# Mutations in a minibinder against an Smr domain-containing protein

The target is an Smr domain-containing protein from an Acidobacteriota bacterium.

Target sequence: MKRDPGTTVKACIVCGNDIEDTEWQCPFCKSPQPSQATKGSFASPRKEQIRTVNLKEGLPVVEDALSSMRREISDARACRVKVLKLVHGYGSTGTGGKIKQAVQVELASMHLQGQIRMYVVGDDYAVSVAGQELRARYPELLRSRRQDFENRGITFVEL

Starting binder sequence: MTERARYVLGRIARLARDNGLSQYLQNVLDALASMPDRSDDEIEDFLFDALFPVIDYVIERNQ

The predicted pose of the binder on its target:
Amino acid sequence: MKRDPGTTVKACIVCGNDIEDTEWQCPFCKSPQPSQATKGSFASPRKEQIRTVNLKEGLPVVEDALSSMRREISDARACRVKVLKLVHGYGSTGTGGKIKQAVQVELASMHLQGQIRMYVVGDDYAVSVAGQELRARYPELLRSRRQDFENRGITFVEL
Amino acid sequence: MTERARYVLGRIARLARDNGLSQYLQNVLDALASMPDRSDDEIEDFLFDALFPVIDYVIERNQ
């Protein structure tokens, strides 16, 4: 990957992989990216059952991404959110693959302890029974199927 | 071919094999072989678009 000295990076808002901050389209998932110069302020619906959390925002080290995940799960529960879409990346550059692995290990532990109802990784989301059942419970998830299906950079958590 | 294209093709092949869609897979491979001058982006878009019908088929079979 070519990179200029002093070039800054950002996390793709859809898959979480590290991309140059000037990218308008993610080279990994092809999703359009907001411009820093024209950062939109459009409000999403406030009463949604599904919330997206980008654990790669600010390009954290793994420990900080996990702390953010715990905080966001607690906040989502307090706000009666039903499903979290966690964006964590998967690529070999940066910390995306390490965050993904750590997130999945911790979610497995949380699930065994009964702290979450279930989780499904993006790798399995489209065709797995768990993914299909999640979409049956929350049909709103189908609005973003093009971004979510076969997206190795996300994990869904049902609270 | 890019890593993304390789991943998507592997997914198409696996899902097609597991669901009796060998002719669909062969059609995808034949179409891909006819694209020697296409850019990486065009190949990726083709493969990603070819993946969704397989996903939809598998989902519908499980209904």
């Amino acid at each position: 990957m070519k990179r200029d000295p002093g070039t800054t990076v950002k996390a793709c808002i859809v898959c979480g992989n590290d991309i140059e901050d000037t990218e308008w389209q993610c080279p990994f998932c092809k999703s359009p990216q907001p411009s820093q110069a024209t950062k939109g302020s459009f409000a999403s619906p406030r009463k949604e059952q599904i919330r997206t959390v980008n654990l790669k925002e600010g390009l954290p080290v793994v420990e900080d991404a996990l702390s953010s995940m715990r905080r966001e799960i607690s906040d989502a529960r307090a706000c009666r959110v039903k499903v979290l879409k966690l964006v964590h990346g998967y690529g070999s550059t940066g910390t995306g693959g390490k965050i993904k692995q750590a997130v999945q290990v911790e979610l497995a532990s949380m699930h065994l302890q009964g702290q979450i109802r279930m989780y499904v990784v993006g790798d399995d989301y489209a065709v797995s029974v768990a993914g299909q059942e999640l979409r049956a419970r929350y049909p709103e998830l189908l609005r973003s199927r093009r971004q979510d299906f076969e997206n190795r950079g996300i994990t869904f958590v049902e609270l | 071919m890019t890593e993304r294209a390789r991943y998507v093709l592997g997914r198409i092949a696996r899902l097609a094999r597991d669901n009796g869609l060998s002719q669909y897979l062969q059609n995808v491979l034949d179409a891909l072989a006819s694209m020697p001058d296409r850019s990486d982006d065009e190949i990726e878009d083709f493969l990603f678009d070819a993946l969704f019908p397989v996903i939809d088929y598998v989902i519908e079979r499980n209904q």

All structures and binding effects described here are computed rather than measured.

## L15Y/V58I

Binder residues Leu15, in helix 1, and Val58, in helix 3, both rest against the target's Val127. For the L15Y/V58I variant, binding to the target probably deteriorates sharply. No reliable bound arrangement emerges. Both mutations add bulk around one small hydrophobic side chain, so crowding is plausible, although this variant cannot separate their effects.

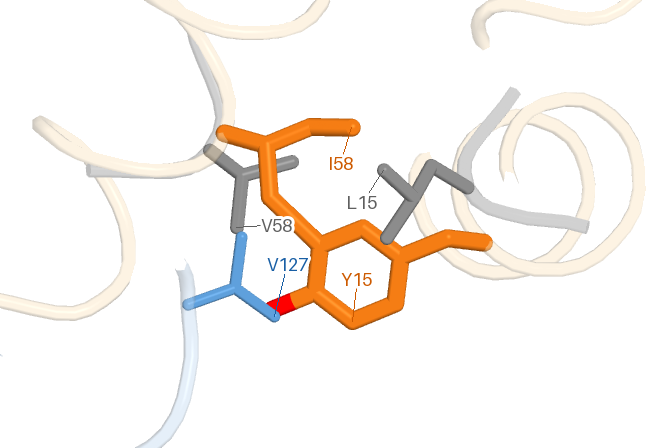
L15Y/V58I laid onto the parent's pose near Val127, with old side chains in gray, new ones in orange and target residues in blue. Only one of the repeated predictions is pictured each time, with dashes for its possible hydrogen bonds; the discussion ignores those that don't recur across predictions.

## L15Y

Here only Leu15 changes, exchanging its aliphatic contact with target Val127 for a larger, hydroxyl-bearing ring. Swapped into the parent sequence, L15Y is predicted to impair binding severely. The binder again has no dependable placement. Tyrosine is thus enough to cause a large loss in this background, perhaps because the ring cannot be accommodated as the helices currently sit.

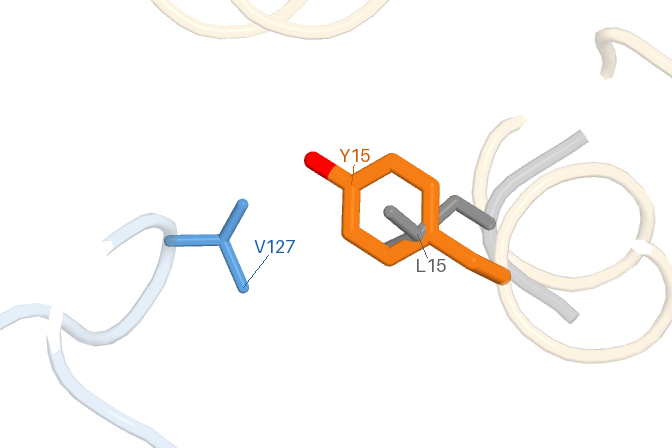
L15Y laid onto the parent's pose beside target Val127.

## L25E/V54L

Neither Leu25, in binder helix 2, nor Val54, in helix 3, touches the target consistently. Binding under L25E/V54L is expected to be impaired. The complex is too uncertain to reveal new contacts. Replacing a hydrophobic residue with a charged one, or enlarging another, may disturb how the binder's own helices fit together.

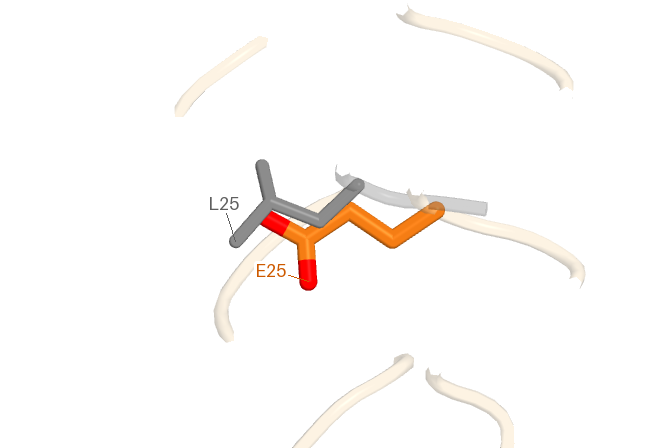
The L25E site, with no target residue near enough to be drawn.

## I55A

Ile55, in binder helix 3, lies against a hydrophobic patch formed by the target's Ala126, Val127 and Phe149. For the I55A variant, binding probably weakens, and its position on the target is unresolved. A methyl group is unlikely to fill the space that isoleucine occupies, which suggests that covering this patch helps hold the complex together.

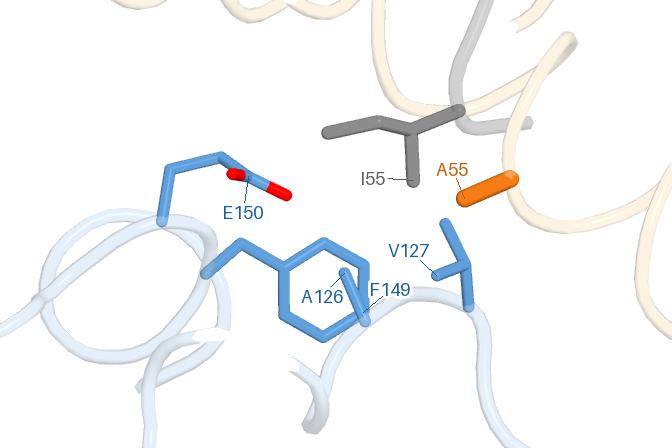
I55A with target Ala126, Val127, Phe149 and Glu150.

## R4T/E42A

Arg4, in binder helix 1, hydrogen-bonds to the backbone of target Phe28 and leans on Lys30, while Glu42, in helix 3, has no persistent partner on the target. Introduced together, R4T/E42A is predicted to impair binding heavily. No trustworthy pose results. Threonine is probably too short to reach the target loop as arginine does, though a contribution from E42A cannot be excluded.

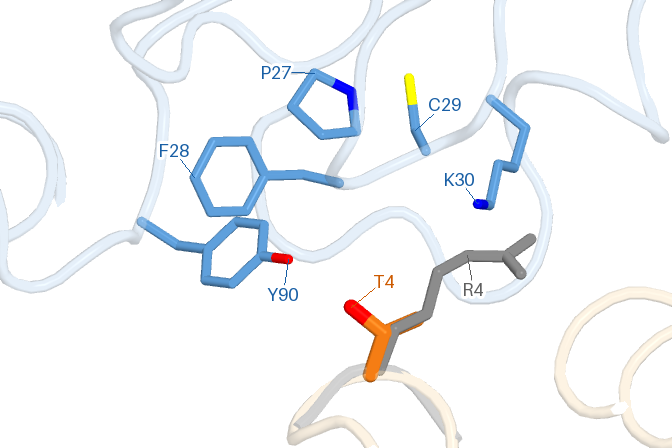
R4T laid onto the parent's pose near target Phe28, Cys29 and Lys30.

## E3K/Y7K

In binder helix 1, Glu3 forms a salt bridge with target Arg152, and Tyr7 lies against that arginine while hydrogen-bonding to Glu150. Modelled binding under E3K/Y7K is impaired. The new lysines cannot be assigned partners with any certainty. They would bring positive charge close to Arg152 and remove the ring beside it, and either effect could explain the decline.

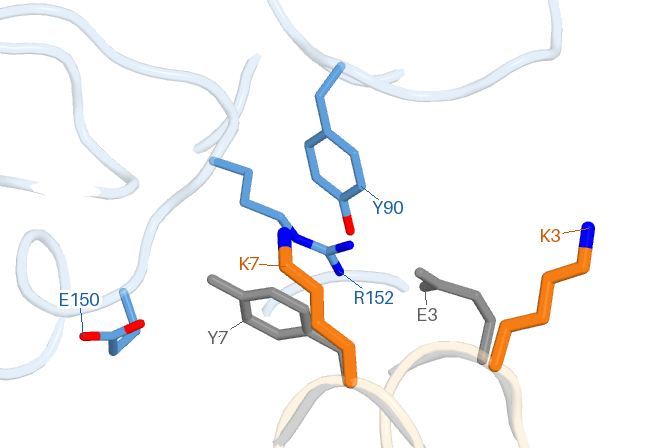
E3K/Y7K laid onto the parent's pose near target Glu150 and Arg152.

## I59K

Ile59, near the end of binder helix 3, contacts target Gln132. For the I59K variant, binding probably deteriorates greatly, with no well-defined complex. Lysine would put a charge at the edge of the hydrophobic patch around target Phe149 and near the positively charged Arg135, surroundings that seem better suited to a branched nonpolar side chain.

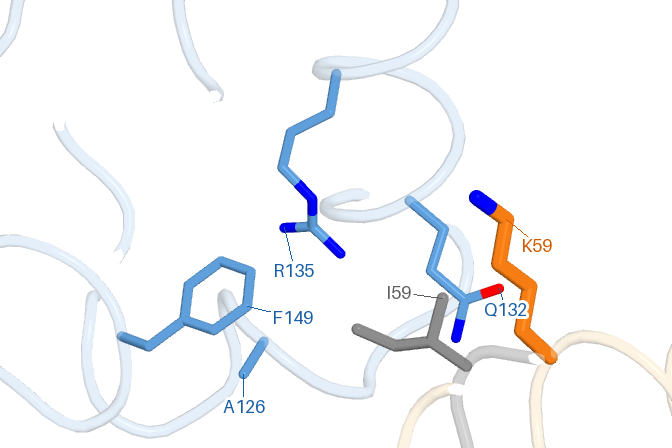
I59K with target Ala126, Gln132, Arg135 and Phe149.

## Y7F

Y7F removes the hydroxyl from binder Tyr7, the hydrogen-bond partner of target Glu150, but keeps the ring that lies against Arg152. Placed in the parent sequence, it is predicted to weaken binding drastically. The binder no longer settles convincingly on the target. So large an effect from so small a change suggests that the hydrogen bond to Glu150 is an anchor.

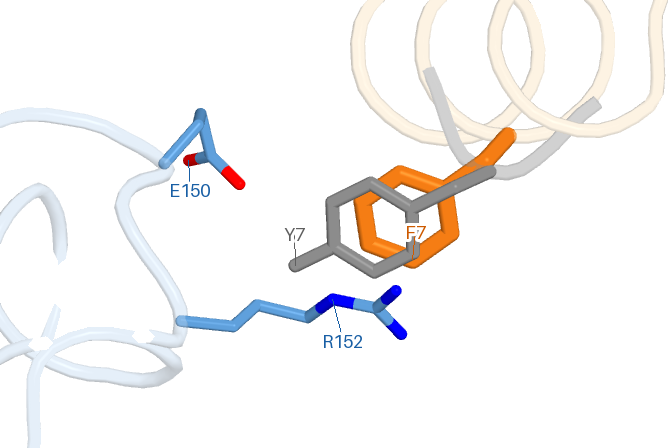
Y7F with target Glu150 and Arg152.

## V8A/A16S

Val8 and Ala16 belong to binder helix 1, and neither makes a lasting contact with the target. Binding under V8A/A16S is predicted to improve, and this variant becomes the parent sequence. The new residues also stay clear of the target. Elsewhere, binder Asp49 loses its salt bridge to target Arg146, Phe52 loses contact with the same arginine, and Ile55 parts from Ala126. The contacts do not explain the gain, which might reflect a small adjustment within the binder.

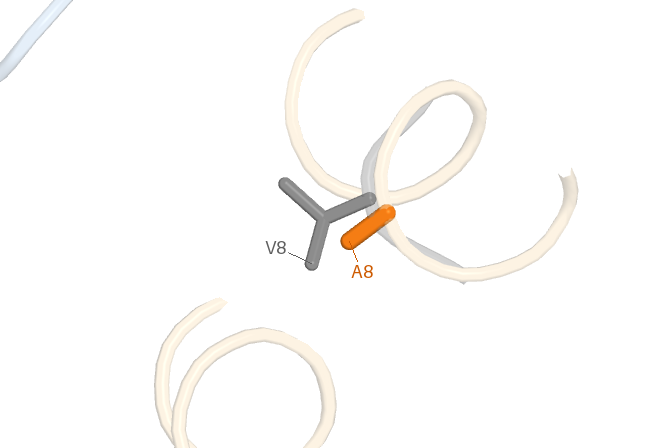
The V8A site, with no target residue close enough to appear.

## E3P/E42A

Binder Glu3 pairs with target Arg152, whereas Glu42 has no regular contact across the interface. For the E3P/E42A variant, binding probably persists about unchanged, so the parent sequence is retained. Neither new residue engages the target steadily, and binder Ile59 gains a contact with Gln132. The salt bridge appears dispensable here, and proline is often tolerated in the first turn of a helix. The tolerance of E42A also points to R4T as the likelier cause of the earlier R4T/E42A loss.

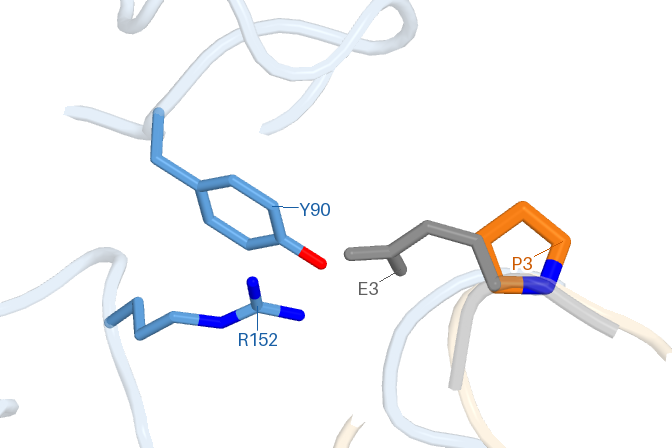
E3P with target Tyr90 and Arg152.

## V58I

V58I lengthens the helix 3 side chain that touches target Val127 by one carbon. Swapped into the parent sequence, it is predicted to boost binding, and it is carried forward with V8A/A16S. Ile58 keeps the Val127 contact, and binder Arg11 now also lies against target Glu150. Isoleucine plausibly fits the hydrophobic surface more closely while retaining valine's branched shape.

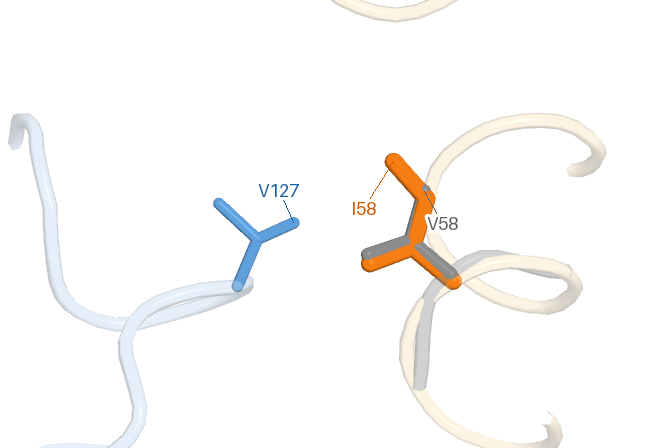
V58I beside target Val127.

## R11Y/N62M

Arg11, in binder helix 1, hydrogen-bonds to the backbone of target Asp123 and lies against Glu150, with which it forms a salt bridge. Asn62, at the end of helix 3, touches target Gln132. Binding under R11Y/N62M is expected to be strongly impaired. No credible docked structure is obtained. Losing a positive charge in this acidic region is a likely cause, but the effect of N62M is not separated from it.

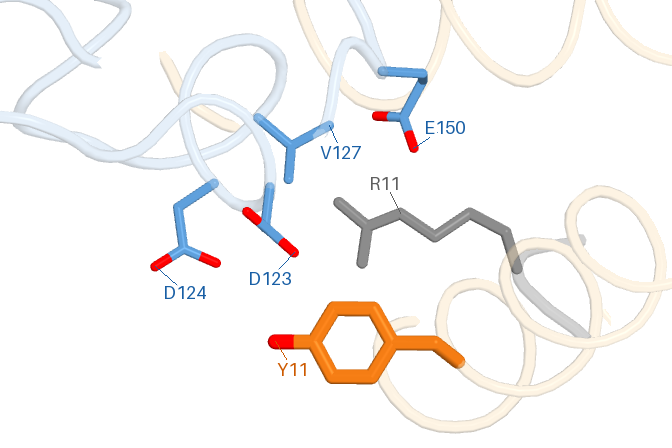
R11Y laid onto the parent's pose near target Asp123, Asp124, Val127 and Glu150.

## L15Y in the V8A/A16S/V58I background

Binder Leu15 still contacts target Val127 in the current parent sequence. For the L15Y variant in this setting, binding probably deteriorates sharply, and the binder's placement remains uncertain. The mutations accumulated so far are apparently not enough to accommodate the tyrosine ring.

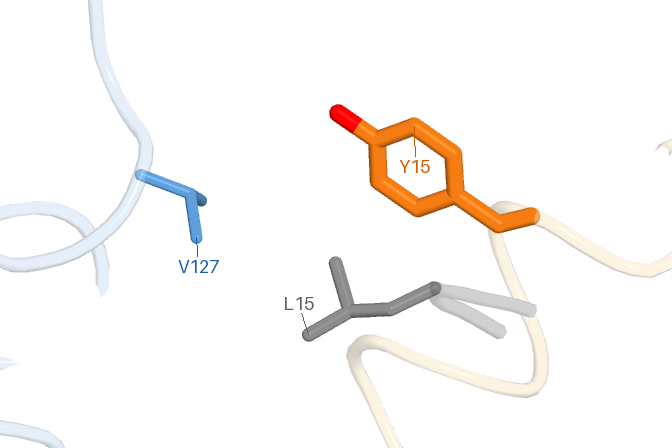
L15Y laid onto the current parent's pose next to target Val127.

## L15Y/E44D

This variant combines tyrosine at binder position 15, where leucine touches target Val127, with a shortening of Glu44, the helix 3 residue that forms a salt bridge with target Lys30. Introduced into the parent sequence, L15Y/E44D is predicted to boost binding, and both mutations are kept.

Tyr15 lies against Val127 and Glu150 and hydrogen-bonds to the latter, while binder Arg11 no longer packs against that glutamate. Asp44 only grazes Lys30, which gains a salt bridge with binder Asp41. Binder Arg4 gains a contact with target Cys29, although its charge comes close to that of Lys30.

Only E44D distinguishes this variant from the preceding one, so it is what makes tyrosine acceptable in the predictions. The changed pairing at Lys30 may let the binder shift enough for the ring to fit. E44D is not tested with Leu15, and its independent value is unknown.

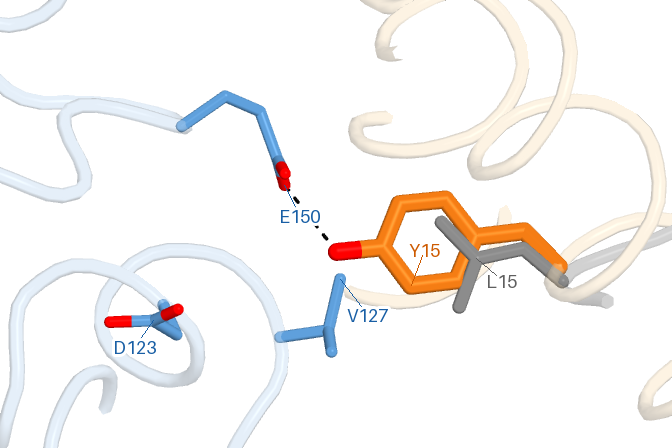
L15Y with target Asp123, Val127 and Glu150.

## Y15L/F52Y

Binder Tyr15 contacts target Val127 and Glu150, and Phe52, in helix 3, sits against target Arg145, Arg146 and Phe149. Binding under Y15L/F52Y is predicted to be greatly impaired. Leu15 merely brushes Val127 and cannot hydrogen-bond to Glu150, while Tyr52 retains only Arg145. Binder Arg4, Phe48 and Ile55 also lose contact with target Cys29, Glu150 and Ala126, respectively. The lost hydrogen bond and an ill-fitting hydroxyl at position 52 could each contribute.

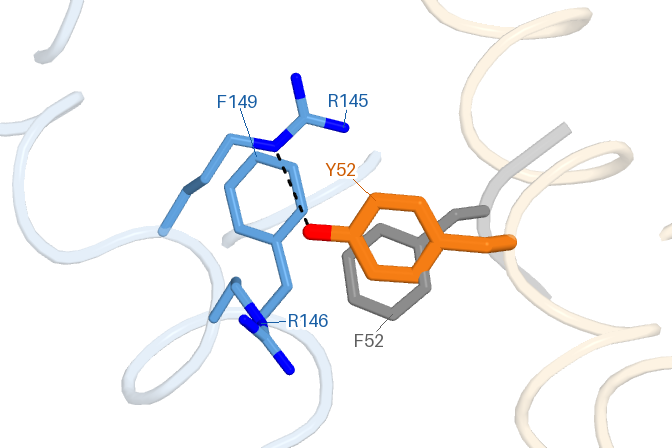
F52Y with target Arg145, Arg146 and Phe149.

## E3F

E3F replaces the binder glutamate that pairs with target Arg152 with an aromatic residue. For this variant, binding probably deteriorates severely, leaving no reliable model of the complex. Since E3P/E42A gives up the same salt bridge at little predicted cost, the bulky hydrophobic ring in a polar setting is a likelier cause than the missing charge alone.

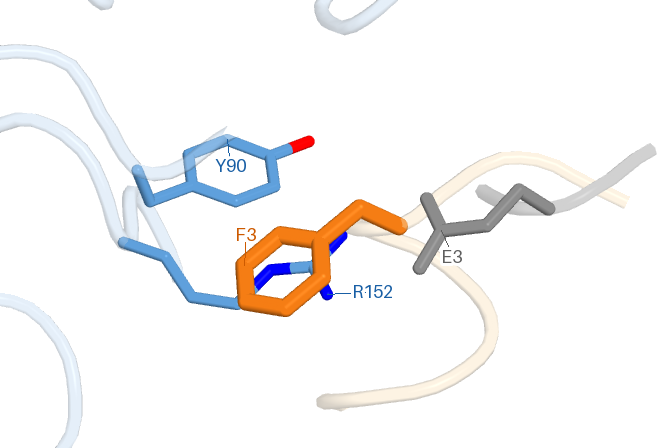
E3F laid onto the parent's pose near target Tyr90 and Arg152.

## The resulting design and the target's preferences

The best design carries V8A/L15Y/A16S/E44D/V58I. It is predicted to bind far better than the starting binder, and its interface is modelled with confidence.

Final binder sequence: MTERARYALGRIARYSRDNGLSQYLQNVLDALASMPDRSDDEIDDFLFDALFPVIDYIIERNQ

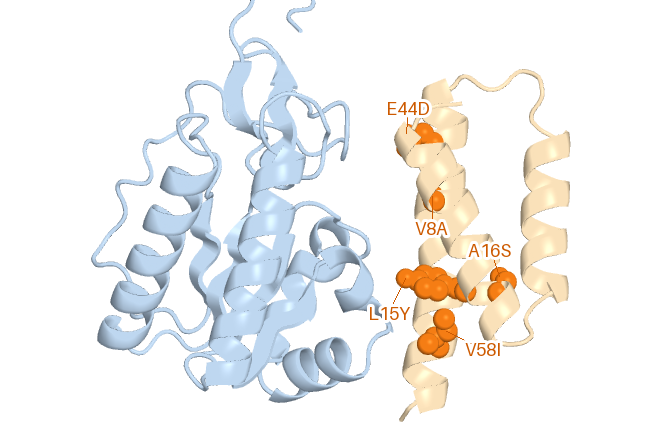
The whole final complex, with the target in pale blue, the binder in pale orange and side chains that differ from the start as orange spheres.

The predictions favor a binder that surrounds target Glu150 with hydrogen-bond donors and positive charge from helix 1, supplied here by Tyr7, Arg11 and Tyr15. The evidence is clearest for the hydroxyl of Tyr7, while Tyr15 is favored only alongside Asp44. Arg4 appears useful for reaching the target loop at Cys29 and Lys30.

On helix 3, the predictions favor substantial nonpolar side chains. Ile55, Ile58 and Ile59 cover the target region spanning Ala126, Val127, Gln132 and Phe149, Phe52 meets Arg145, Arg146 and Phe149, and Phe48 and Leu51 flank Glu150. Acidic binder residues complement the surrounding positive charges, with Asp41 and Asp45 at Lys30, Asp49 at Arg146 and Asp56 at Arg145, though none of these aspartates is mutated to test its role.

The models disfavor phenylalanine at binder positions 3 and 7, alanine at 55, lysine at 59, and tyrosine at 15 while Glu44 remains. The paired mutations L25E/V54L, R4T/E42A, E3K/Y7K, R11Y/N62M and Y15L/F52Y are also disfavored, although the responsible member of each pair is less certain.